Target, a TusA family sulfurtransferase from an unclassified Mesorhizobium: MAGGTAVYDLKGLNCPLPVLKAKKRLARMQPGSRLWLETTDPLAVIDIPAFCSDAGHQLIETAAVSGGHRFLVERGGTI

Starting antibody Fv: VH: QVQLVQSGAEVKKPGASVKVSCRASGYNLASYAHSWVRQAPGQGLEWMGWINPVVRIADYSQKLQGRVTMTTDTSTNTVYMELRTLQSDDTAVYYCARVQRRLLDLGKVEERDVWGQGTTVTVSS VL: DVVMTQSPLSLPVTLGQPASISCRSSQSLLDGIGNSYLNWFQQGPGQSPRRLIYKASNRDSGVPDRFSGSGSGTDFTLKISRVEAEDVGVYYCMQSLSLTFTFGGGTKVEIK

The site is mostly helical. It includes a loop at Asn14 to Pro16, a helix bearing Leu17 to Lys23, a helical stretch from Pro42 to Asp54, and the strand residues Thr62 and His69. The antibody's heavy chain (HC) starts out mainly against the second helical stretch, while its light chain (LC) covers the loop and reaches Pro42, Leu43 and Ile46. Residues marked HC or LC are the antibody's, all others are the target's, and each chain is numbered sequentially.

Every structure and every effect on binding here comes from computation, not measurement. Each design is made from the best one so far, called the reference, and compared with it.

Do LC G32S, I33L and N35D together compromise predicted binding? In CDR-L1, LC Gly32 forms a backbone hydrogen bond with Cys15, LC Ile33 rests on Pro16 and Leu17, and LC Asn35 has no stable contact.

No, the design roughly matches the reference, which stays. LC Ser32 keeps the backbone bond, adds a hydrogen bond to the Asn14 backbone and touches Leu17. LC Leu33 holds only Pro16, LC Asp35 stays unengaged, and HC Arg102 loses Ile46. The gains and losses may cancel.

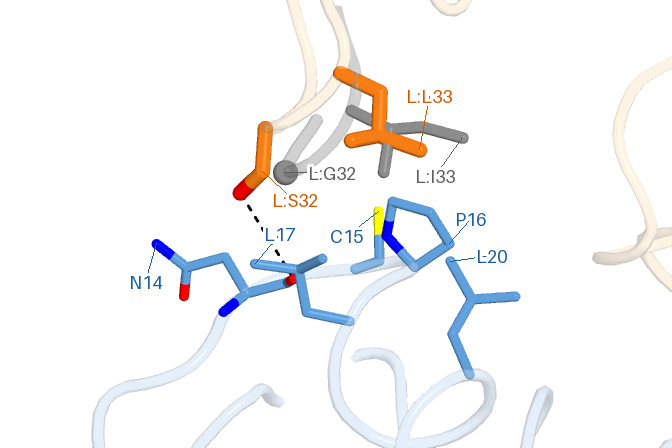
LC G32S and I33L beside Asn14, Cys15, Pro16 and Leu17, with old side chains gray, new ones orange and target residues blue. These views use one predicted model apiece and draw its polar contacts as dashes; the text follows the consensus of the predictions, so the two can differ.

Is LC S98N an upgrade? LC Ser98, in CDR-L3, only grazes Leu43.

No, it is a predicted sidegrade and is not kept. Asparagine grazes Leu43 too, so this position probably lies too far out for a polar swap to matter.

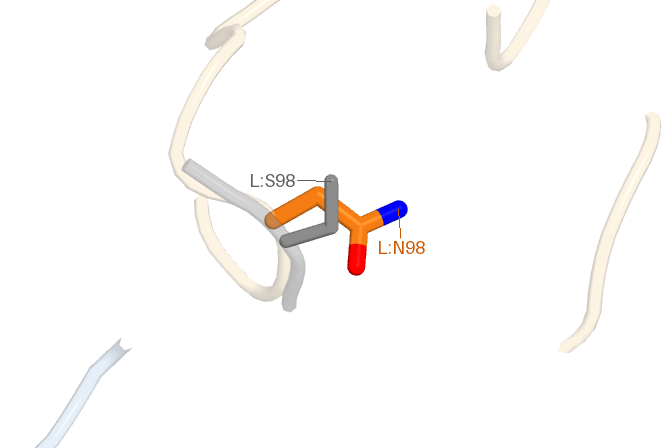
LC S98N, with no target residue near enough to show.

Is LC L99N likely to hurt the interaction? LC Leu99, also in CDR-L3, sits against Pro42, Leu43 and Ile46.

Yes, it likely does, and the edit is dropped. The design cannot be placed confidently on the target, so its contacts are unknown. A polar amide is plausibly a poor replacement for leucine on this nonpolar patch.

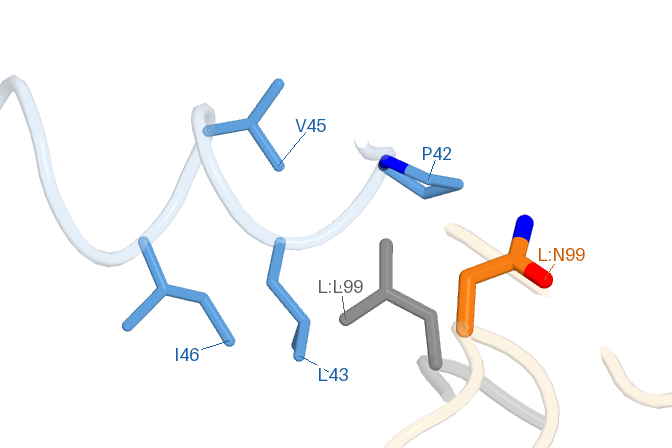
LC L99N overlaid on the reference pose, near Pro42, Leu43, Val45 and Ile46.

Does LC S96T weaken modelled binding? LC Ser96, in CDR-L3, makes only glancing contact with Leu43.

No, it about equals the reference and is set aside. Threonine's extra methyl group leaves that contact just as faint. A salt bridge appears between HC Asp105 and Lys23, without a clear overall gain.

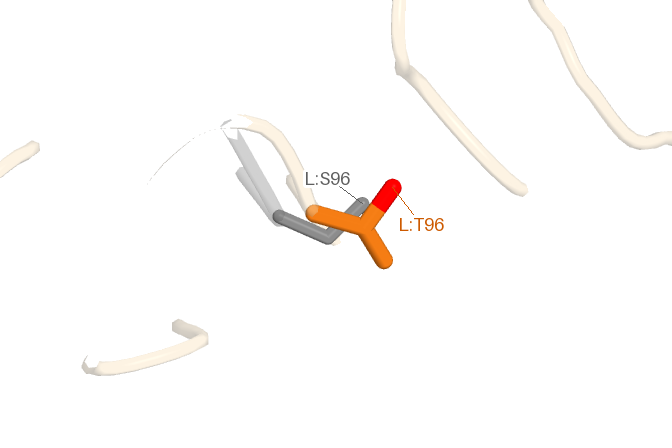
LC S96T, with no target residue within drawing range.

Is LC S96N, which puts an amide at the same fringe of Leu43, an upgrade?

No, the prediction is another sidegrade, and serine stays. Asparagine hardly reaches Leu43, and HC Arg101 gains a salt bridge with Asp54. An extra ion pair may add little where water competes for both charges.

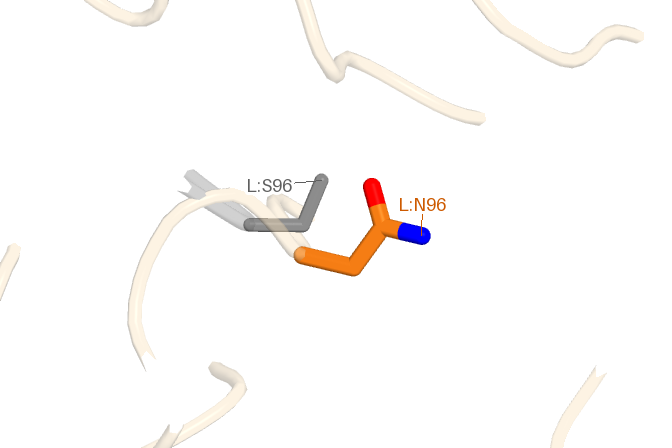
LC S96N, shown without target residues because none is close.

Would LC L99M be expected to harm the interaction? It replaces the leucine on Pro42, Leu43 and Ile46 with an unbranched nonpolar side chain.

Yes, it probably harms it, and leucine is retained. As with asparagine, no reliable pose emerges. Being hydrophobic is apparently not enough, and the patch may need leucine's compact, branched shape.

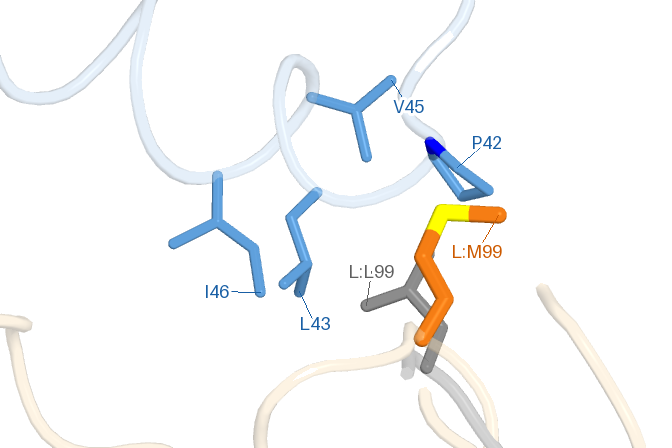
LC L99M superimposed on the reference pose, beside Pro42, Leu43, Val45 and Ile46.

Does HC I57L compromise computed binding? HC Ile57, in CDR-H2, lies against Val45 and His69.

No, it comes out about level, and the reference stands. Leucine only brushes those residues, HC Trp50 loses Ile46, and HC Arg101 loses its hydrogen bond to Ser53. That these losses cost so little suggests they are not decisive.

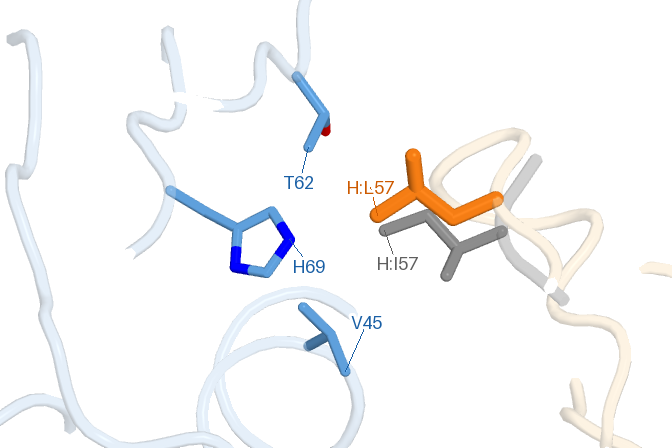
HC I57L near Val45, Thr62 and His69.

Is LC S98D an upgrade? It puts a negative charge where serine skims Leu43.

No, it is more of a sidegrade in the prediction, and is not adopted. Aspartate skims Leu43 in the same way. Its charge probably stays in solvent, with neither a partner nor a burial penalty.

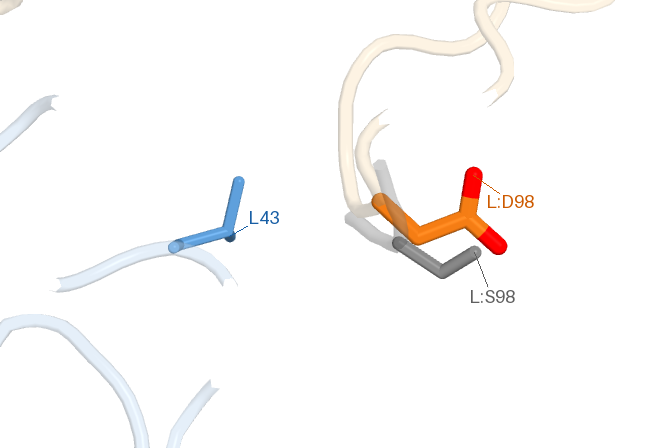
LC S98D next to Leu43.

Is HC V54T likely to hurt the interaction? HC Val54, in CDR-H2, leans on Pro49.

No, the interaction probably stays the same, and valine remains. Threonine also leans on Pro49. It has nearly valine's shape, which seems to be enough despite the hydroxyl group.

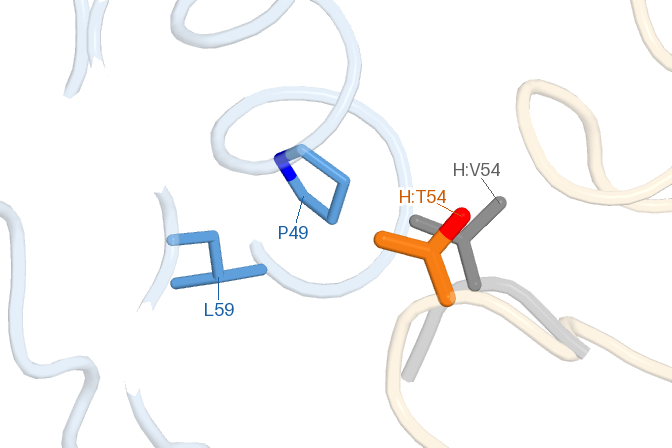
HC V54T with Pro49 and Leu59.

Do HC N52T, LC G32S and LC L97T together compromise predicted binding? HC Asn52, in CDR-H2, hydrogen bonds to the Val45 backbone, LC Gly32 pairs with the Cys15 backbone, and LC Leu97, in CDR-L3, just brushes Leu43.

No, this is a large improvement, and it becomes the reference. HC Thr52 gives up the hydrogen bond and scarcely touches Val45, LC Ser32 bonds to the Cys15 backbone, and LC Thr97 remains marginal. The antibody also shifts on the target. HC Tyr32 gains a hydrogen bond to Ser53, HC Val54 reaches Thr62, and HC Leu103 meets Val19, while HC Arg101 leaves Ala50 and Ser53 and HC Arg102 leaves Ile46.

The new seating may explain the gain, but no single edit can take credit. LC G32S also appeared earlier, with different partners, and brought no net benefit there.

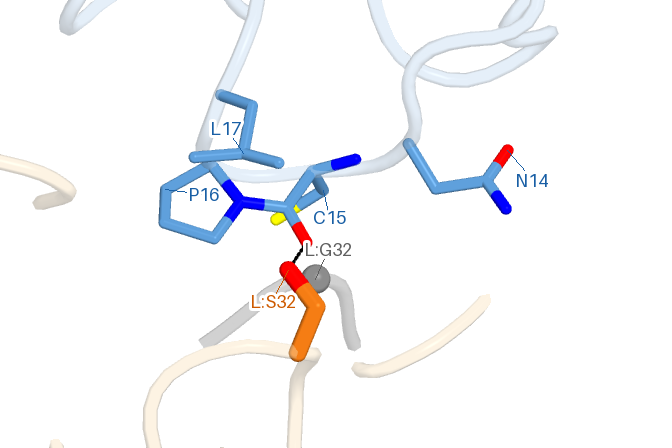
LC G32S beside Asn14, Cys15, Pro16 and Leu17.

Is LC L99F an upgrade on this new reference? It brings an aromatic ring to the spot where leucine meets Pro42, Leu43 and Ile46.

No, it is a large predicted downgrade and is discarded. Once more, no pose can be trusted. The ring may be too bulky, and with polar, flexible and aromatic replacements all faring worse, a close fit to leucine is the simplest explanation.

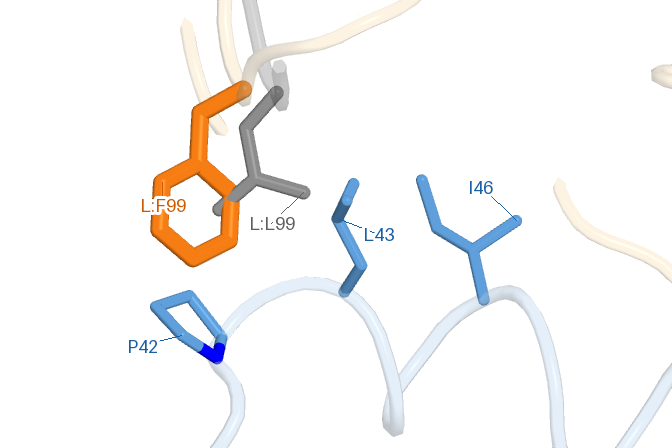
LC L99F laid over the reference pose, with Pro42, Leu43 and Ile46.

Are HC R101S, HC L103Q and LC S98T likely to hurt the interaction? In CDR-H3, HC Arg101 now lies on Leu43 and forms a salt bridge with Asp47, and HC Leu103 contacts Val19 and Asp47. LC Ser98 is still at the edge of Leu43.

Yes, they likely hurt it, and none is kept. Neither HC Ser101 nor HC Gln103 holds a stable contact, and LC Thr98 stays peripheral. HC Lys108 also loses a hydrogen bond to the Asp54 backbone. New packing by HC Arg102 on Ile46 and by HC Leu104 on Pro16 and Asp47 does not make up the difference. Losing the charge pair and the leucine's nonpolar surface is the probable cause, though their shares cannot be separated.

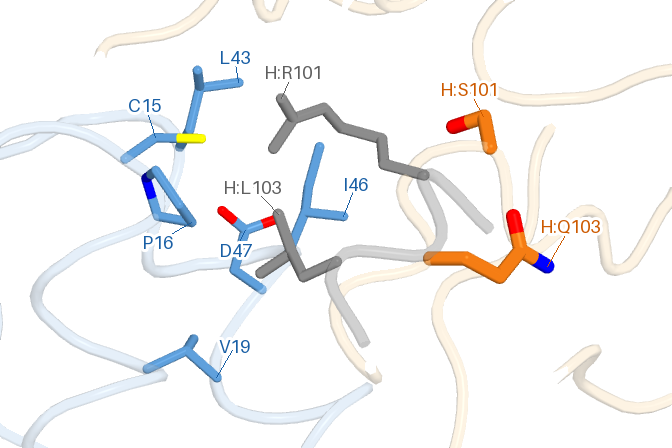
HC L103Q and R101S with Cys15, Pro16, Val19, Leu43, Ile46 and Asp47.

Does HC R102H compromise modelled binding? HC Arg102, in CDR-H3, formed a salt bridge with Asp47 in the starting design but has no lasting contact in the reference.

No, it is an improvement and becomes the reference. Histidine has no lasting contact either. Elsewhere, HC Tyr32 gains packing on Ala50 and a hydrogen bond to Asp54, HC Leu103 gains Pro16, and HC Lys108 loses its packing on Asp54. The effect seems indirect: removing a long, charged side chain may let the neighboring loops settle.

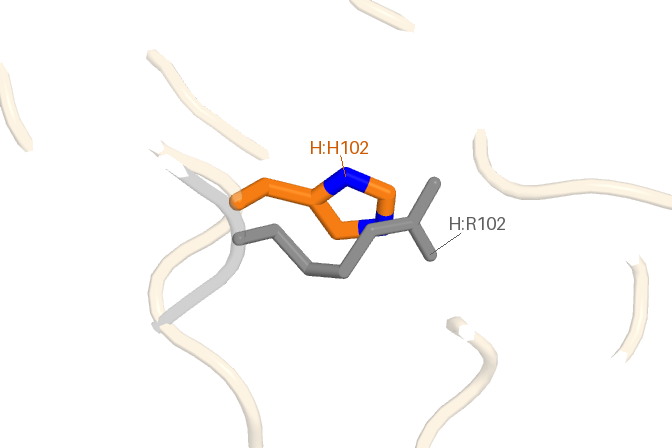
HC R102H, with no target residue close enough to appear.

Is LC S96D an upgrade? In the current pose, LC Ser96 has no steady contact with the target.

Yes, it is a predicted upgrade and is carried forward. Aspartate makes no steady contact either, so the contacts do not explain the gain. Threonine and asparagine were neutral here, but they were tried in the earlier pose, so the comparison cannot show that charge is responsible.

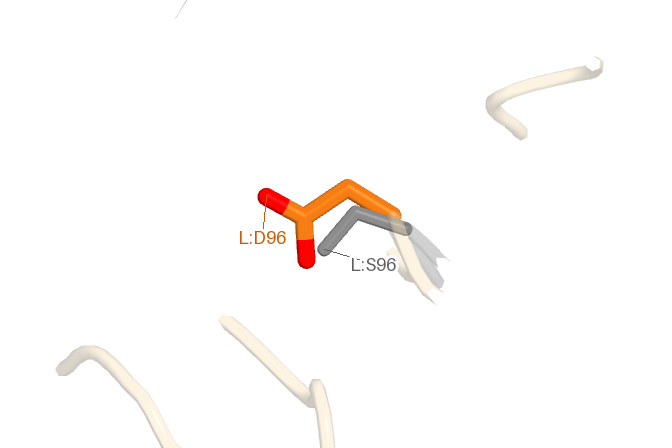
LC S96D, with no target residue nearby to draw.

Is HC A33F likely to hurt the interaction? HC Ala33, in CDR-H1, sits against Ile46.

Yes, it likely hurts it a great deal, and alanine stays. Phenylalanine still touches Ile46, and HC Ile57 gains His69. However, HC Ser31 loses its backbone hydrogen bond with Ala50, HC Tyr32 loses its packing on Ala50, and HC Val54 loses Thr62. The ring probably props CDR-H1 away from the helix.

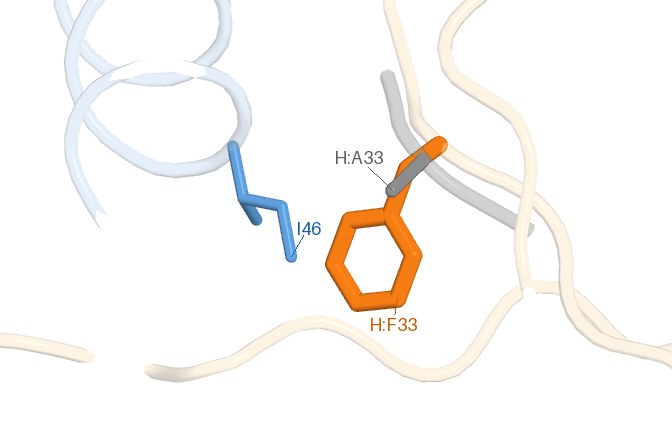
HC A33F against Ile46.

The best design overall carries HC N52T and R102H with LC G32S, S96D and L97T. It is predicted to bind far better than the starting design, and its interface is modelled with confidence.

Final antibody Fv: VH: QVQLVQSGAEVKKPGASVKVSCRASGYNLASYAHSWVRQAPGQGLEWMGWITPVVRIADYSQKLQGRVTMTTDTSTNTVYMELRTLQSDDTAVYYCARVQRHLLDLGKVEERDVWGQGTTVTVSS VL: DVVMTQSPLSLPVTLGQPASISCRSSQSLLDSIGNSYLNWFQQGPGQSPRRLIYKASNRDSGVPDRFSGSGSGTDFTLKISRVEAEDVGVYYCMQDTSLTFTFGGGTKVEIK

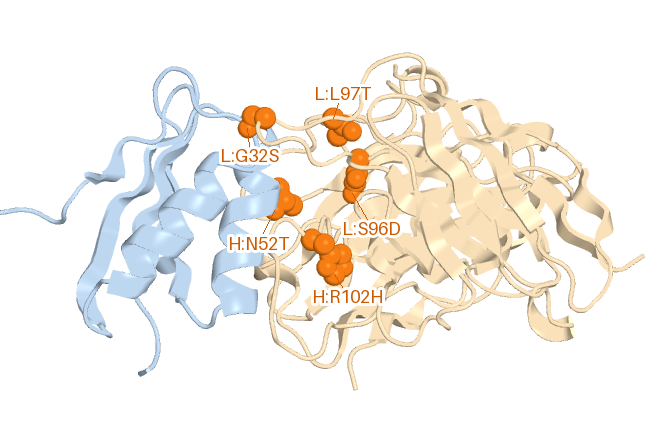
The whole final complex, with the target pale blue, the antibody pale orange and side chains that differ from the start as orange spheres.

For this target, the predictions favor closely fitted nonpolar side chains around Pro42, Leu43 and Ile46: leucine at LC 99 and a small residue, alanine, at HC 33. They also favor keeping HC Arg101, which pairs with Asp47, and HC Leu103, which covers Cys15, Pro16 and Val19, although these were only tested together.

In the final model, HC Leu104 extends the nonpolar surface to Leu20 and Phe51, HC Tyr32 hydrogen bonds to Ser53 and Asp54, and HC Trp50 adds packing on Ile46; none of these was varied. The target's loop is held by a small polar residue, LC Ser32, bonding to the Asn14 and Cys15 backbone, with LC Ile33 on Pro16 and Leu17.

The predictions tolerate polar swaps at LC 98 and threonine at HC 54, and prefer HC His102 and LC Asp96 in the final pose, though neither holds a steady contact. They argue against a bulky ring at HC 33, against asparagine, methionine or phenylalanine at LC 99, and against giving up HC Arg101 and HC Leu103 together.